# Side-chain replacements in a nanobody against a putative pre-16S rRNA nuclease

The starting design is a nanobody that sits against a loop, a strand and neighboring helices of its target, a putative bacterial pre-16S rRNA nuclease (possibly one domain of it). Nothing here was made or tested in a laboratory: all structures and binding effects are computed.

Target: MKPRILCIDPGTKRTGFALSDELGITAQGLATFEDGAGEKLIEHIARLVEEYGVSTIVIGKPMSMSGGDIEGTERSRLLADKLRARCGVEAVLRDERMSSLEVERVMKQEGRIKRAGDIDKLAAVLMLQSYLEEIGG

Starting nanobody: QVQLVESGGGLVRTGGSLRLSCAASGSLSSDYVMKWYRQAPGLQREWIATIQRNGKTHYASSVEGRFTGSRENEETVYLYLNNLEPEDTAVYYCEVREIGTGRGYWGQGTQVTVSS

Computed backbone of the complex, before any changes:
Amino acid sequence: MKPRILCIDPGTKRTGFALSDELGITAQGLATFEDGAGEKLIEHIARLVEEYGVSTIVIGKPMSMSGGDIEGTERSRLLADKLRARCGVEAVLRDERMSSLEVERVMKQEGRIKRAGDIDKLAAVLMLQSYLEEIGG
Amino acid sequence: QVQLVESGGGLVRTGGSLRLSCAASGSLSSDYVMKWYRQAPGLQREWIATIQRNGKTHYASSVEGRFTGSRENEETVYLYLNNLEPEDTAVYYCEVREIGTGRGYWGQGTQVTVSS
Repeated sequence: MKPRILCIDPGTKRTGFALSDELGITAQGLATFEDGAGEKLIEHIARLVEEYGVSTIVIGKPMSMSGGDIEGTERSRLLADKLRARCGVEAVLRDERMSSLEVERVMKQEGRIKRAGDIDKLAAVLMLQSYLEEIGG
Repeated sequence: QVQLVESGGGLVRTGGSLRLSCAASGSLSSDYVMKWYRQAPGLQREWIATIQRNGKTHYASSVEGRFTGSRENEETVYLYLNNLEPEDTAVYYCEVREIGTGRGYWGQGTQVTVSS
């Protein structure tokens, strides 16, 4: 079995999650966290890390060529630091490559848009799948 | 869209064998893997095997050497359960998981009961 990787797509209102499978082949969405950001989010992630035996957390940060979303990038960096300290796991920051509009386009190609949480979940899945392909292969 | 049907479960004595099957029907829009899980009463669902479309197989350490997965065709895989023990008693589930989108489909499960 391969180490499990948890991908986090943090937002100010909602946080999307995806988890790698036992072999690092597929990414699967987990329930979104809808209670904002802060210590409740940290506690929720810590429970996921323990529940699934997560060894690495991948955290999305806002797309920036020159540091355009400084506040978003700093929030992601701070989140990574807190998770390293709280969970003792590796945390990796990764530039987000898909906008919410691009994720919505993918969902429309599949014939539905459901809830805002579904968009955040899919964004985490796509980011994790991309990460898995880079490291595995 | 995709429907999965497991079969082959039943009651068997310790040391016995069973063959489970999983047949997928419907349309898949991307590449995928087929997986076997089991869930004993009161326990979390446990991954046991993955069967890739190219026939490559992987097993959890708890069943390796006793269970063997194989692909019959594009839609059907088997799981051979050998040297069964009472601890193998569980509902066995098949899953198809799409690569890329992460969409998954589950069967209803098939009961395996191992008596002493």

Numbering is sequential along each chain and follows no antibody scheme. The binder's Lys35, in CDR1, forms a salt bridge with target Asp21 and a hydrogen bond to Thr26. Framework Tyr37 hydrogen-bonds to target Glu22, while Trp47 covers Met1, Glu22 and Leu23. CDR2 rests on target Leu23 and Ile25, and CDR3 reaches Ile25, Thr26, Gln28, Glu110 and Gln129.

Each step makes replacements in the incumbent, the best design so far, and is compared with it.

## His58 to Phe, Arg97 to Thr

The binder's His58 rests on target Leu23, and Arg97 lies against Thr26 and Gln28, hydrogen-bonding to the latter. What happens with Phe at 58 and Thr at 97?

Predicted affinity decreases sharply, and the model finds no reliable placement. Phe removes the histidine's polar nitrogens and Thr shortens the reach at 97, but their effects cannot be separated here.

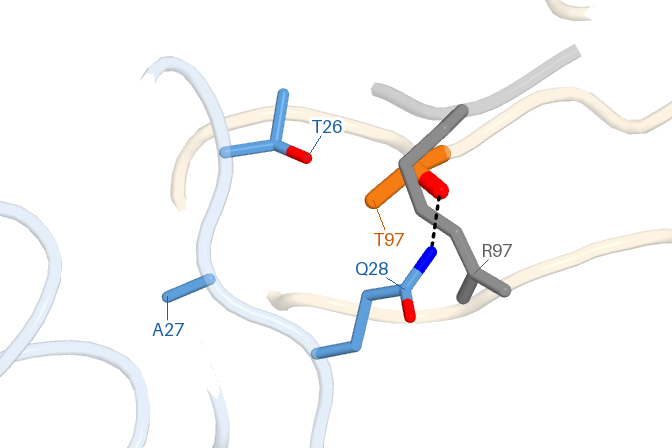
Arg97 to Thr beside target Thr26, Ala27 and Gln28, with the old side chain gray, the new one orange and target residues blue. Each close-up shows one of several predicted models, with close polar atoms joined by dashes; the text goes by what most predictions agree on, which may be fewer bonds.

## Arg97 to Gly, Glu98 to Gln, Thr101 to Ser

In CDR3, Arg97 contacts target Thr26 and Gln28, Glu98 grazes Thr26, and Thr101 brushes Glu110, Leu122 and Val125. How do Gly, Gln and Ser fare in their places?

The calculation strongly disfavors them and leaves the pose uncertain. Glycine offers target Gln28 no side chain and may loosen CDR3, though the other replacements could contribute.

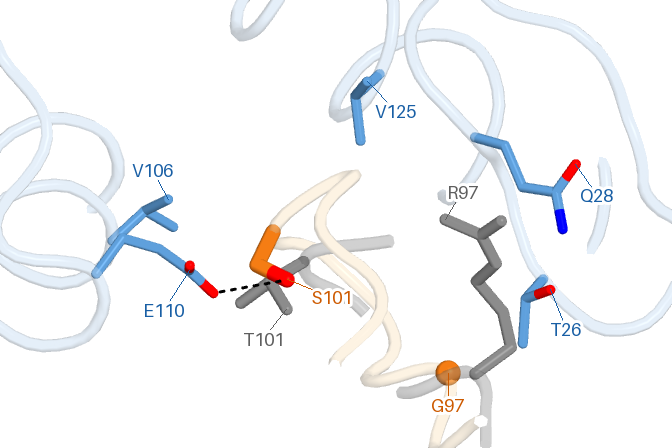
Arg97 to Gly and Thr101 to Ser, with target Thr26, Gln28, Glu110 and Val125.

## Arg97 to Tyr

What if Tyr alone replaces the binder's Arg97, against target Thr26 and Gln28?

The variant scores far below the incumbent, with no dependable binding arrangement. Tyrosine can hydrogen-bond, but its broad, rigid ring probably fits poorly where the target's loop meets its strand.

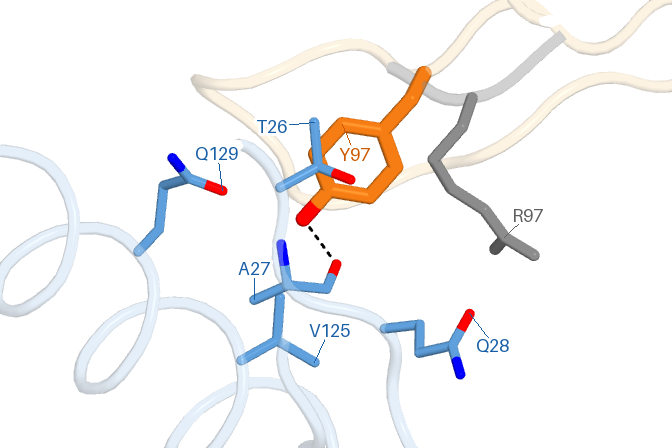
Arg97 to Tyr near target Thr26, Gln28, Val125 and Gln129.

## Glu98 to Gly, Gly100 to Arg

The binder's Glu98 skims target Thr26, and Gly100 hydrogen-bonds through its backbone to helical Gln129. What follows from Gly at 98 and Arg at 100?

By the model, this nanobody is much less likely to bind, and its position is unresolved. A side chain at 100 may obstruct the backbone's approach, although a glycine at 98 could also unsettle the loop.

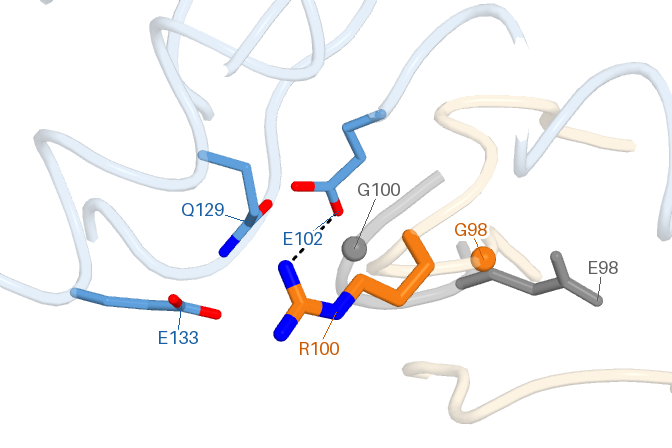
Gly100 to Arg and Glu98 to Gly, with target Glu102, Gln129 and Glu133.

## Lys35 to Pro, Gly100 to Tyr, Thr101 to Lys

The binder's Lys35 bonds to target Asp21 and Thr26, Gly100 bonds to Gln129, and Thr101 lightly meets Glu110, Leu122 and Val125. What do Pro, Tyr and Lys do here?

Predicted affinity falls steeply, and no trustworthy pose emerges. Proline cannot form the salt bridge and constrains the backbone, while the other replacements add bulk beside the target's helices. Any of these could be responsible.

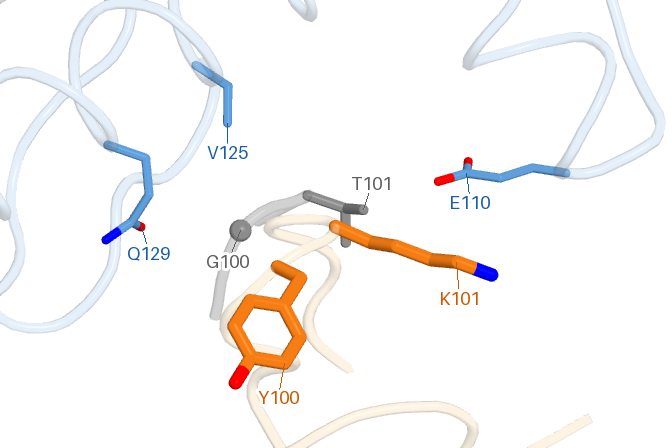
Gly100 to Tyr and Thr101 to Lys, overlaid on the earlier pose, with target Glu110, Val125 and Gln129.

## Thr50 to Ser, Glu98 to Met, Gly100 to His

The binder's Thr50 sits on target Leu23, Glu98 grazes Thr26, and Gly100 bonds to Gln129. How does the model respond to Ser, Met and His at these positions?

It strongly disfavors the combination and cannot place it with certainty. Serine gives up a methyl group near target Leu23, methionine removes a charge, and histidine may crowd Gln129. No single cause is isolated.

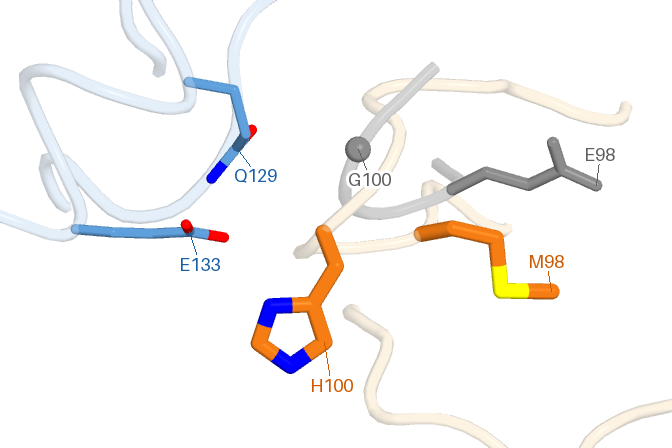
Gly100 to His and Glu98 to Met, with target Gln129 and Glu133.

## Arg103 to Met

The binder's Arg103 lies against target Glu110 in a salt bridge, but also comes near the like-charged Arg112. What is the effect of an uncharged Met?

Predicted affinity decreases, and the pose becomes uncertain. Methionine removes both the attraction and the repulsion, and its flexible, nonpolar chain may offer this charged patch little in return.

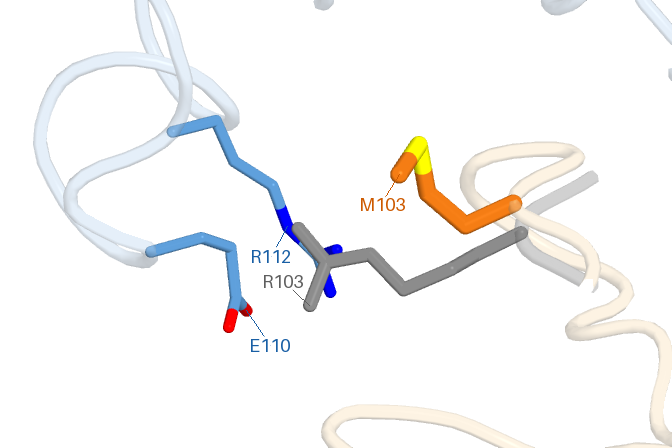
Arg103 to Met beside target Glu110 and Arg112.

## Val33 to Gly, Arg97 to Tyr

The binder's Val33 just reaches target Ile25 and Thr26, while Arg97 meets Thr26 and Gln28. What happens when Gly at 33 accompanies Tyr at 97?

The pair scores far below the incumbent and has no settled placement. Tyr97 alone was already strongly disfavored, so this says little about Gly33 except that it provides no rescue.

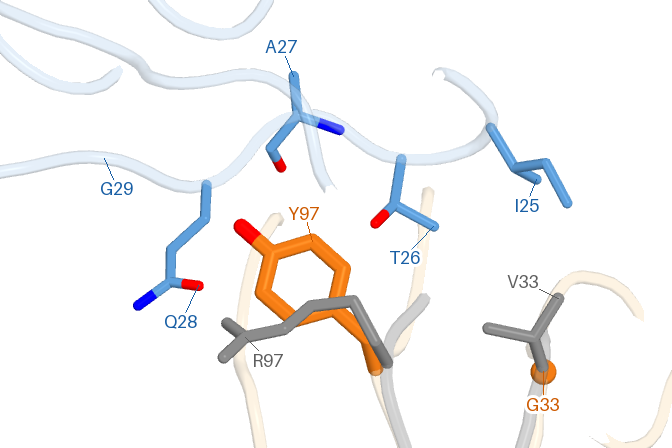
Arg97 to Tyr and Val33 to Gly, overlaid on the earlier pose, with target Ile25, Thr26 and Gln28.

## Gln52 to Leu, Lys56 to Gln

In CDR2, Gln52 leans on target Ile25, and Lys56 has no lasting target contact. How do Leu at 52 and Gln at 56 compare?

Predicted affinity increases, and this becomes the incumbent. Leu52 only brushes target Ile25, and Gln56 makes no steady contact. Elsewhere, binder Val33 settles onto Thr26 and Lys35 gains a salt bridge to Glu22, while Trp47 loses its contact with Leu23. A small shift in seating may explain the gain, since the replaced residues' own contacts do not.

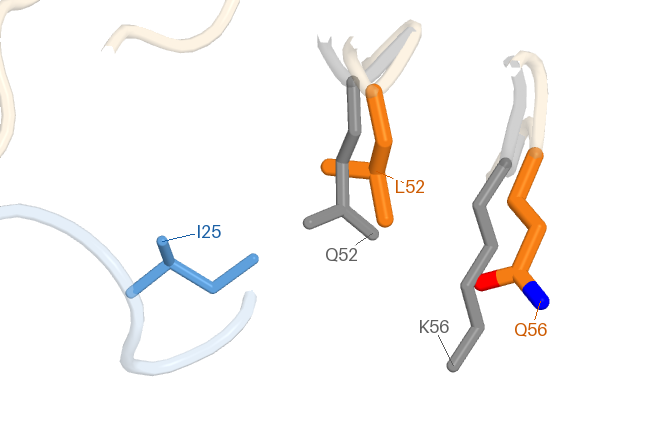
Gln52 to Leu and Lys56 to Gln, with target Ile25.

## Val33 to Thr, Ile99 to Tyr, Gly102 to Lys

The binder's Val33 now rests on target Thr26, Ile99 lies on Ile25, and Gly102 skims Ala27, Arg112 and Val125. What comes of Thr, Tyr and Lys in their places?

The model finds binding much less likely and gives no firm pose. Tyr99 may be too large for the contact with target Ile25, Lys102 could meet repulsion from Arg112, and Thr33 makes a nonpolar contact more polar. Their shares are unknown.

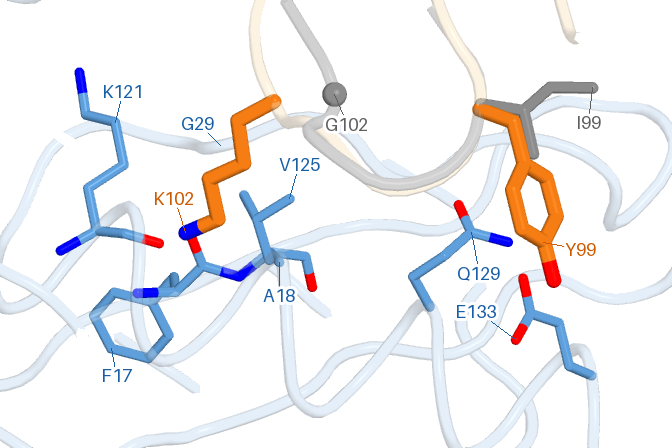
Ile99 to Tyr and Gly102 to Lys, overlaid on the earlier pose, with target Phe17, Lys121, Val125 and Gln129.

## Ser29 to Glu, Arg103 to Tyr, Tyr105 to Gly

The binder's Ser29 and Tyr105 have no steady target contacts. Arg103 lies against target Glu110, hydrogen-bonds to its backbone and remains near Arg112. What changes with Glu29, Tyr103 and Gly105?

The calculation favors this variant, which takes over as incumbent. Tyr103 lies against target Arg112, and both Glu29 and Glu98 form salt bridges with that arginine, although Glu29 also approaches the like-charged Glu110. Gly105 stays clear of the target.

Binder Tyr37 gains packing with Glu22 and Trp47 regains Leu23, while the Val33–Thr26, Lys35–Glu22 and Thr101–Glu110 contacts lapse. Surrounding target Arg112 with acids and an aromatic ring, instead of another positive charge, plausibly helps, but no replacement can take sole credit.

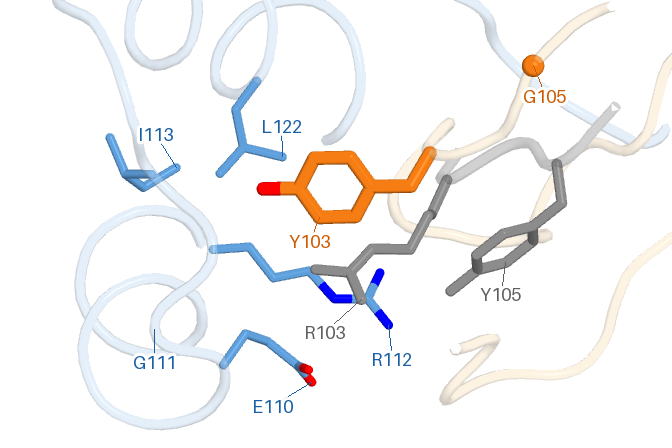
Arg103 to Tyr and Tyr105 to Gly, with target Glu110, Arg112, Ile113 and Leu122.

## Lys35 to Thr, Arg97 to Gln

The binder's Lys35 bonds to target Asp21 and Thr26, and Arg97 lies against Thr26 and Gln28. How does the interface respond to Thr at 35 and Gln at 97?

Predicted affinity drops greatly, with no reliable pose. Threonine lacks the length and charge to pair with target Asp21, a likely cause, though Gln97 is not tested separately.

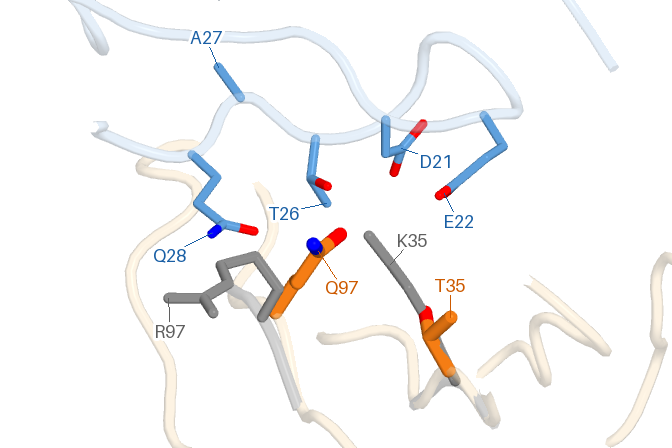
Arg97 to Gln and Lys35 to Thr, overlaid on the earlier pose, with target Asp21, Thr26 and Gln28.

## Gly100 to Tyr

The binder's Gly100 still hydrogen-bonds through its backbone to target Gln129. What does Tyr do here by itself?

It scores far below the incumbent, and the model cannot settle on a placement. This isolates position 100 and agrees with the earlier variants carrying Arg, Tyr or His there. The loop probably needs glycine's small size or backbone freedom to approach the helix.

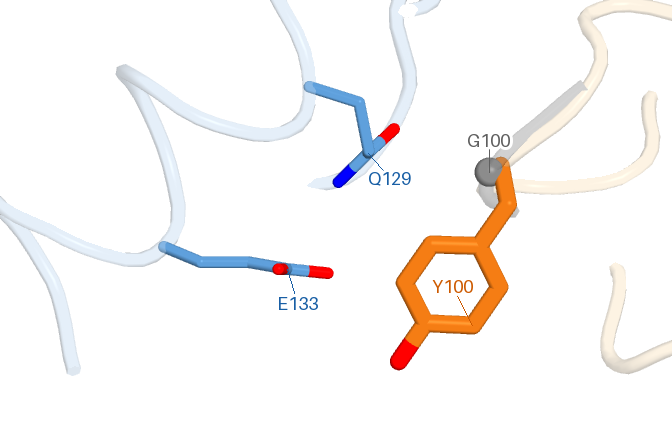
Gly100 to Tyr, overlaid on the earlier pose, with target Gln129 and Glu133.

## Arg97 to Thr

The binder's Arg97 lies against target Thr26 and Gln28, now without its original hydrogen bond. What happens if Thr is the only replacement?

By the model, this design is more likely to bind, and it becomes the incumbent. Thr97 keeps both contacts and hydrogen-bonds to target Gln28. Binder Glu95 also bonds to Gln28 and Val33 returns to Thr26, while Glu29 loses its packing against Arg112. A compact polar side chain seems to let the surfaces fit more closely.

The same replacement was strongly disfavored in the first step. Its partner there, Phe58, or the different background may account for that.

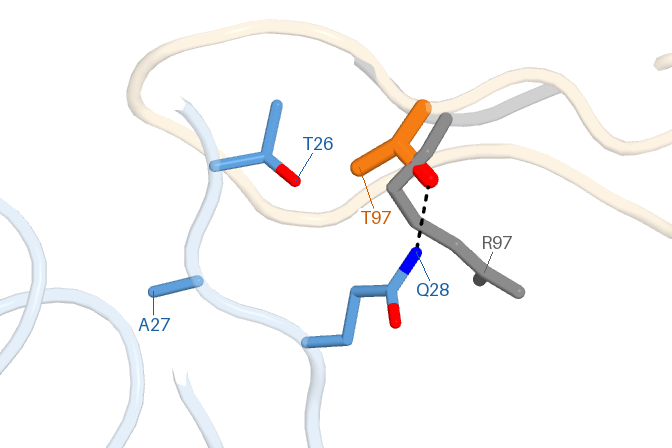
Arg97 to Thr beside target Thr26, Ala27 and Gln28.

## Lys35 to Asn, His58 to Phe

The binder's Lys35 bonds to target Asp21 and Thr26, and His58 rests on Leu23. How do Asn at 35 and Phe at 58 fare?

The calculation strongly disfavors them, leaving the pose in doubt. Asparagine cannot supply the salt bridge. Phe58 is also suspect, as both variants containing it score far lower, but neither replacement is tested alone.

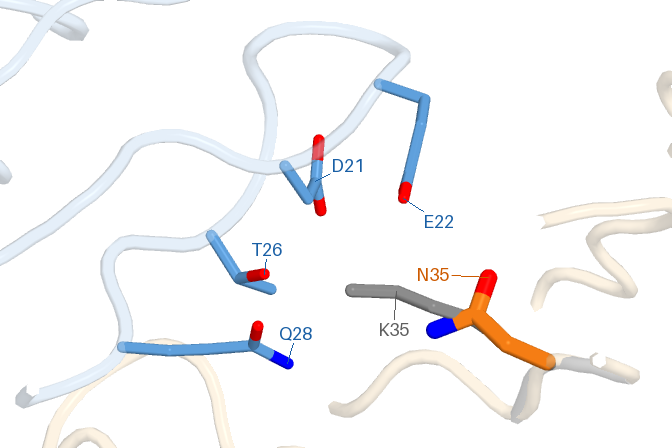
Lys35 to Asn, overlaid on the earlier pose, with target Asp21, Glu22, Thr26 and Gln28.

## Val33 to Ile

The binder's Val33 rests on target Thr26. What does the extra carbon of Ile do?

Predicted affinity decreases, so Val stays. Ile33 keeps the contact, binder Ile99 also reaches Thr26, and Lys35 gains a salt bridge to Glu22 but loses its hydrogen bond to Thr26. The added bulk may nudge the lysine from a better position.

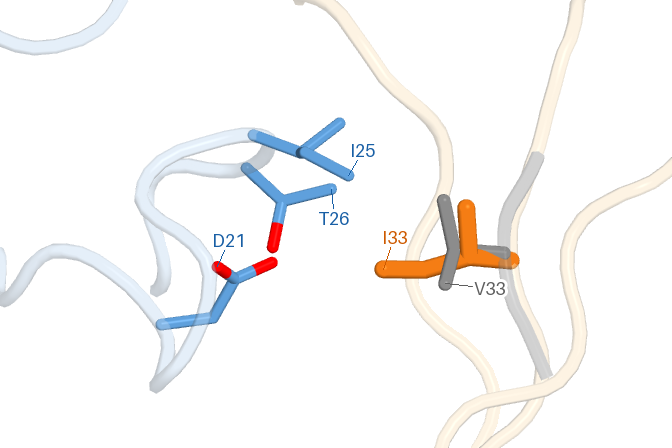
Val33 to Ile with target Asp21, Ile25 and Thr26.

## Tyr103 to His

The binder's Tyr103 lies against target Arg112. What is the effect of the smaller His ring?

This variant scores far below the incumbent. His103 still meets target Arg112, but binder Thr101 loses its contact with Gln109, and Glu98 comes near the like-charged Glu110. Tyrosine's larger, electron-rich ring probably suits the arginine better and helps position CDR3.

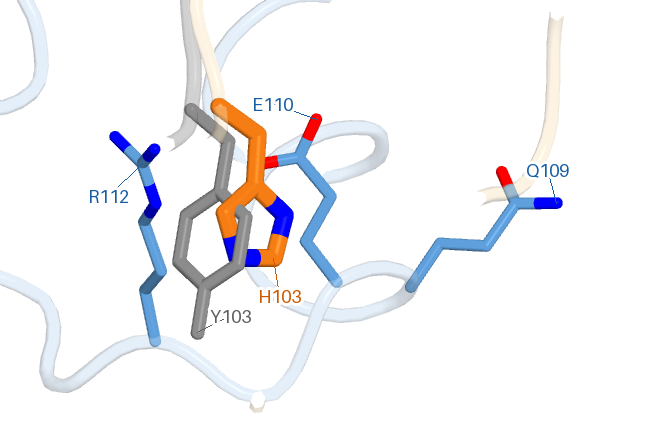
Tyr103 to His with target Gln109, Glu110 and Arg112.

## The resulting design

The best design overall carries Ser29 to Glu, Gln52 to Leu, Lys56 to Gln, Arg97 to Thr, Arg103 to Tyr and Tyr105 to Gly. It scores far above the start, and its predicted interface is moderately confident.

Final nanobody: QVQLVESGGGLVRTGGSLRLSCAASGSLESDYVMKWYRQAPGLQREWIATILRNGQTHYASSVEGRFTGSRENEETVYLYLNNLEPEDTAVYYCEVTEIGTGYGGWGQGTQVTVSS

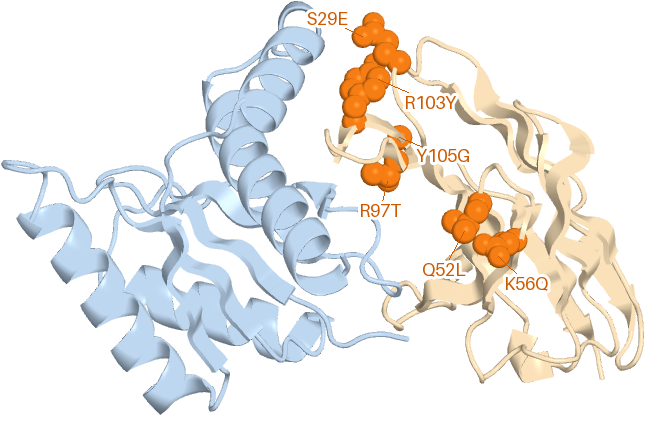
The whole final complex, with the target pale blue, the binder pale orange and side chains that differ from the start as orange spheres.

## What this target wants from a binder

At the target's acidic loop, the predictions favor a long, positive Lys35 reaching Asp21 and Thr26, with Tyr37 bonding to Glu22. Binder Trp47, Thr50 and His58 cover target Leu23, Ile99 meets Ile25, and the compact Val33 fits against Thr26. At target Gln28, they favor a small hydrogen-bonding Thr97, supported by Glu95.

On the helical side, they favor Gly100 for its backbone bond to target Gln129, with Thr101 against Gln109. Target Arg112 is met by an aromatic Tyr103, an acidic Glu98 and the backbone of Ser27.

Single replacements argue against Tyr at 97 or 100, Ile at 33, and Met or His at 103. The predictions also discourage removing Lys35, introducing Phe58 or placing other large side chains at 100, though that evidence comes only from combined replacements.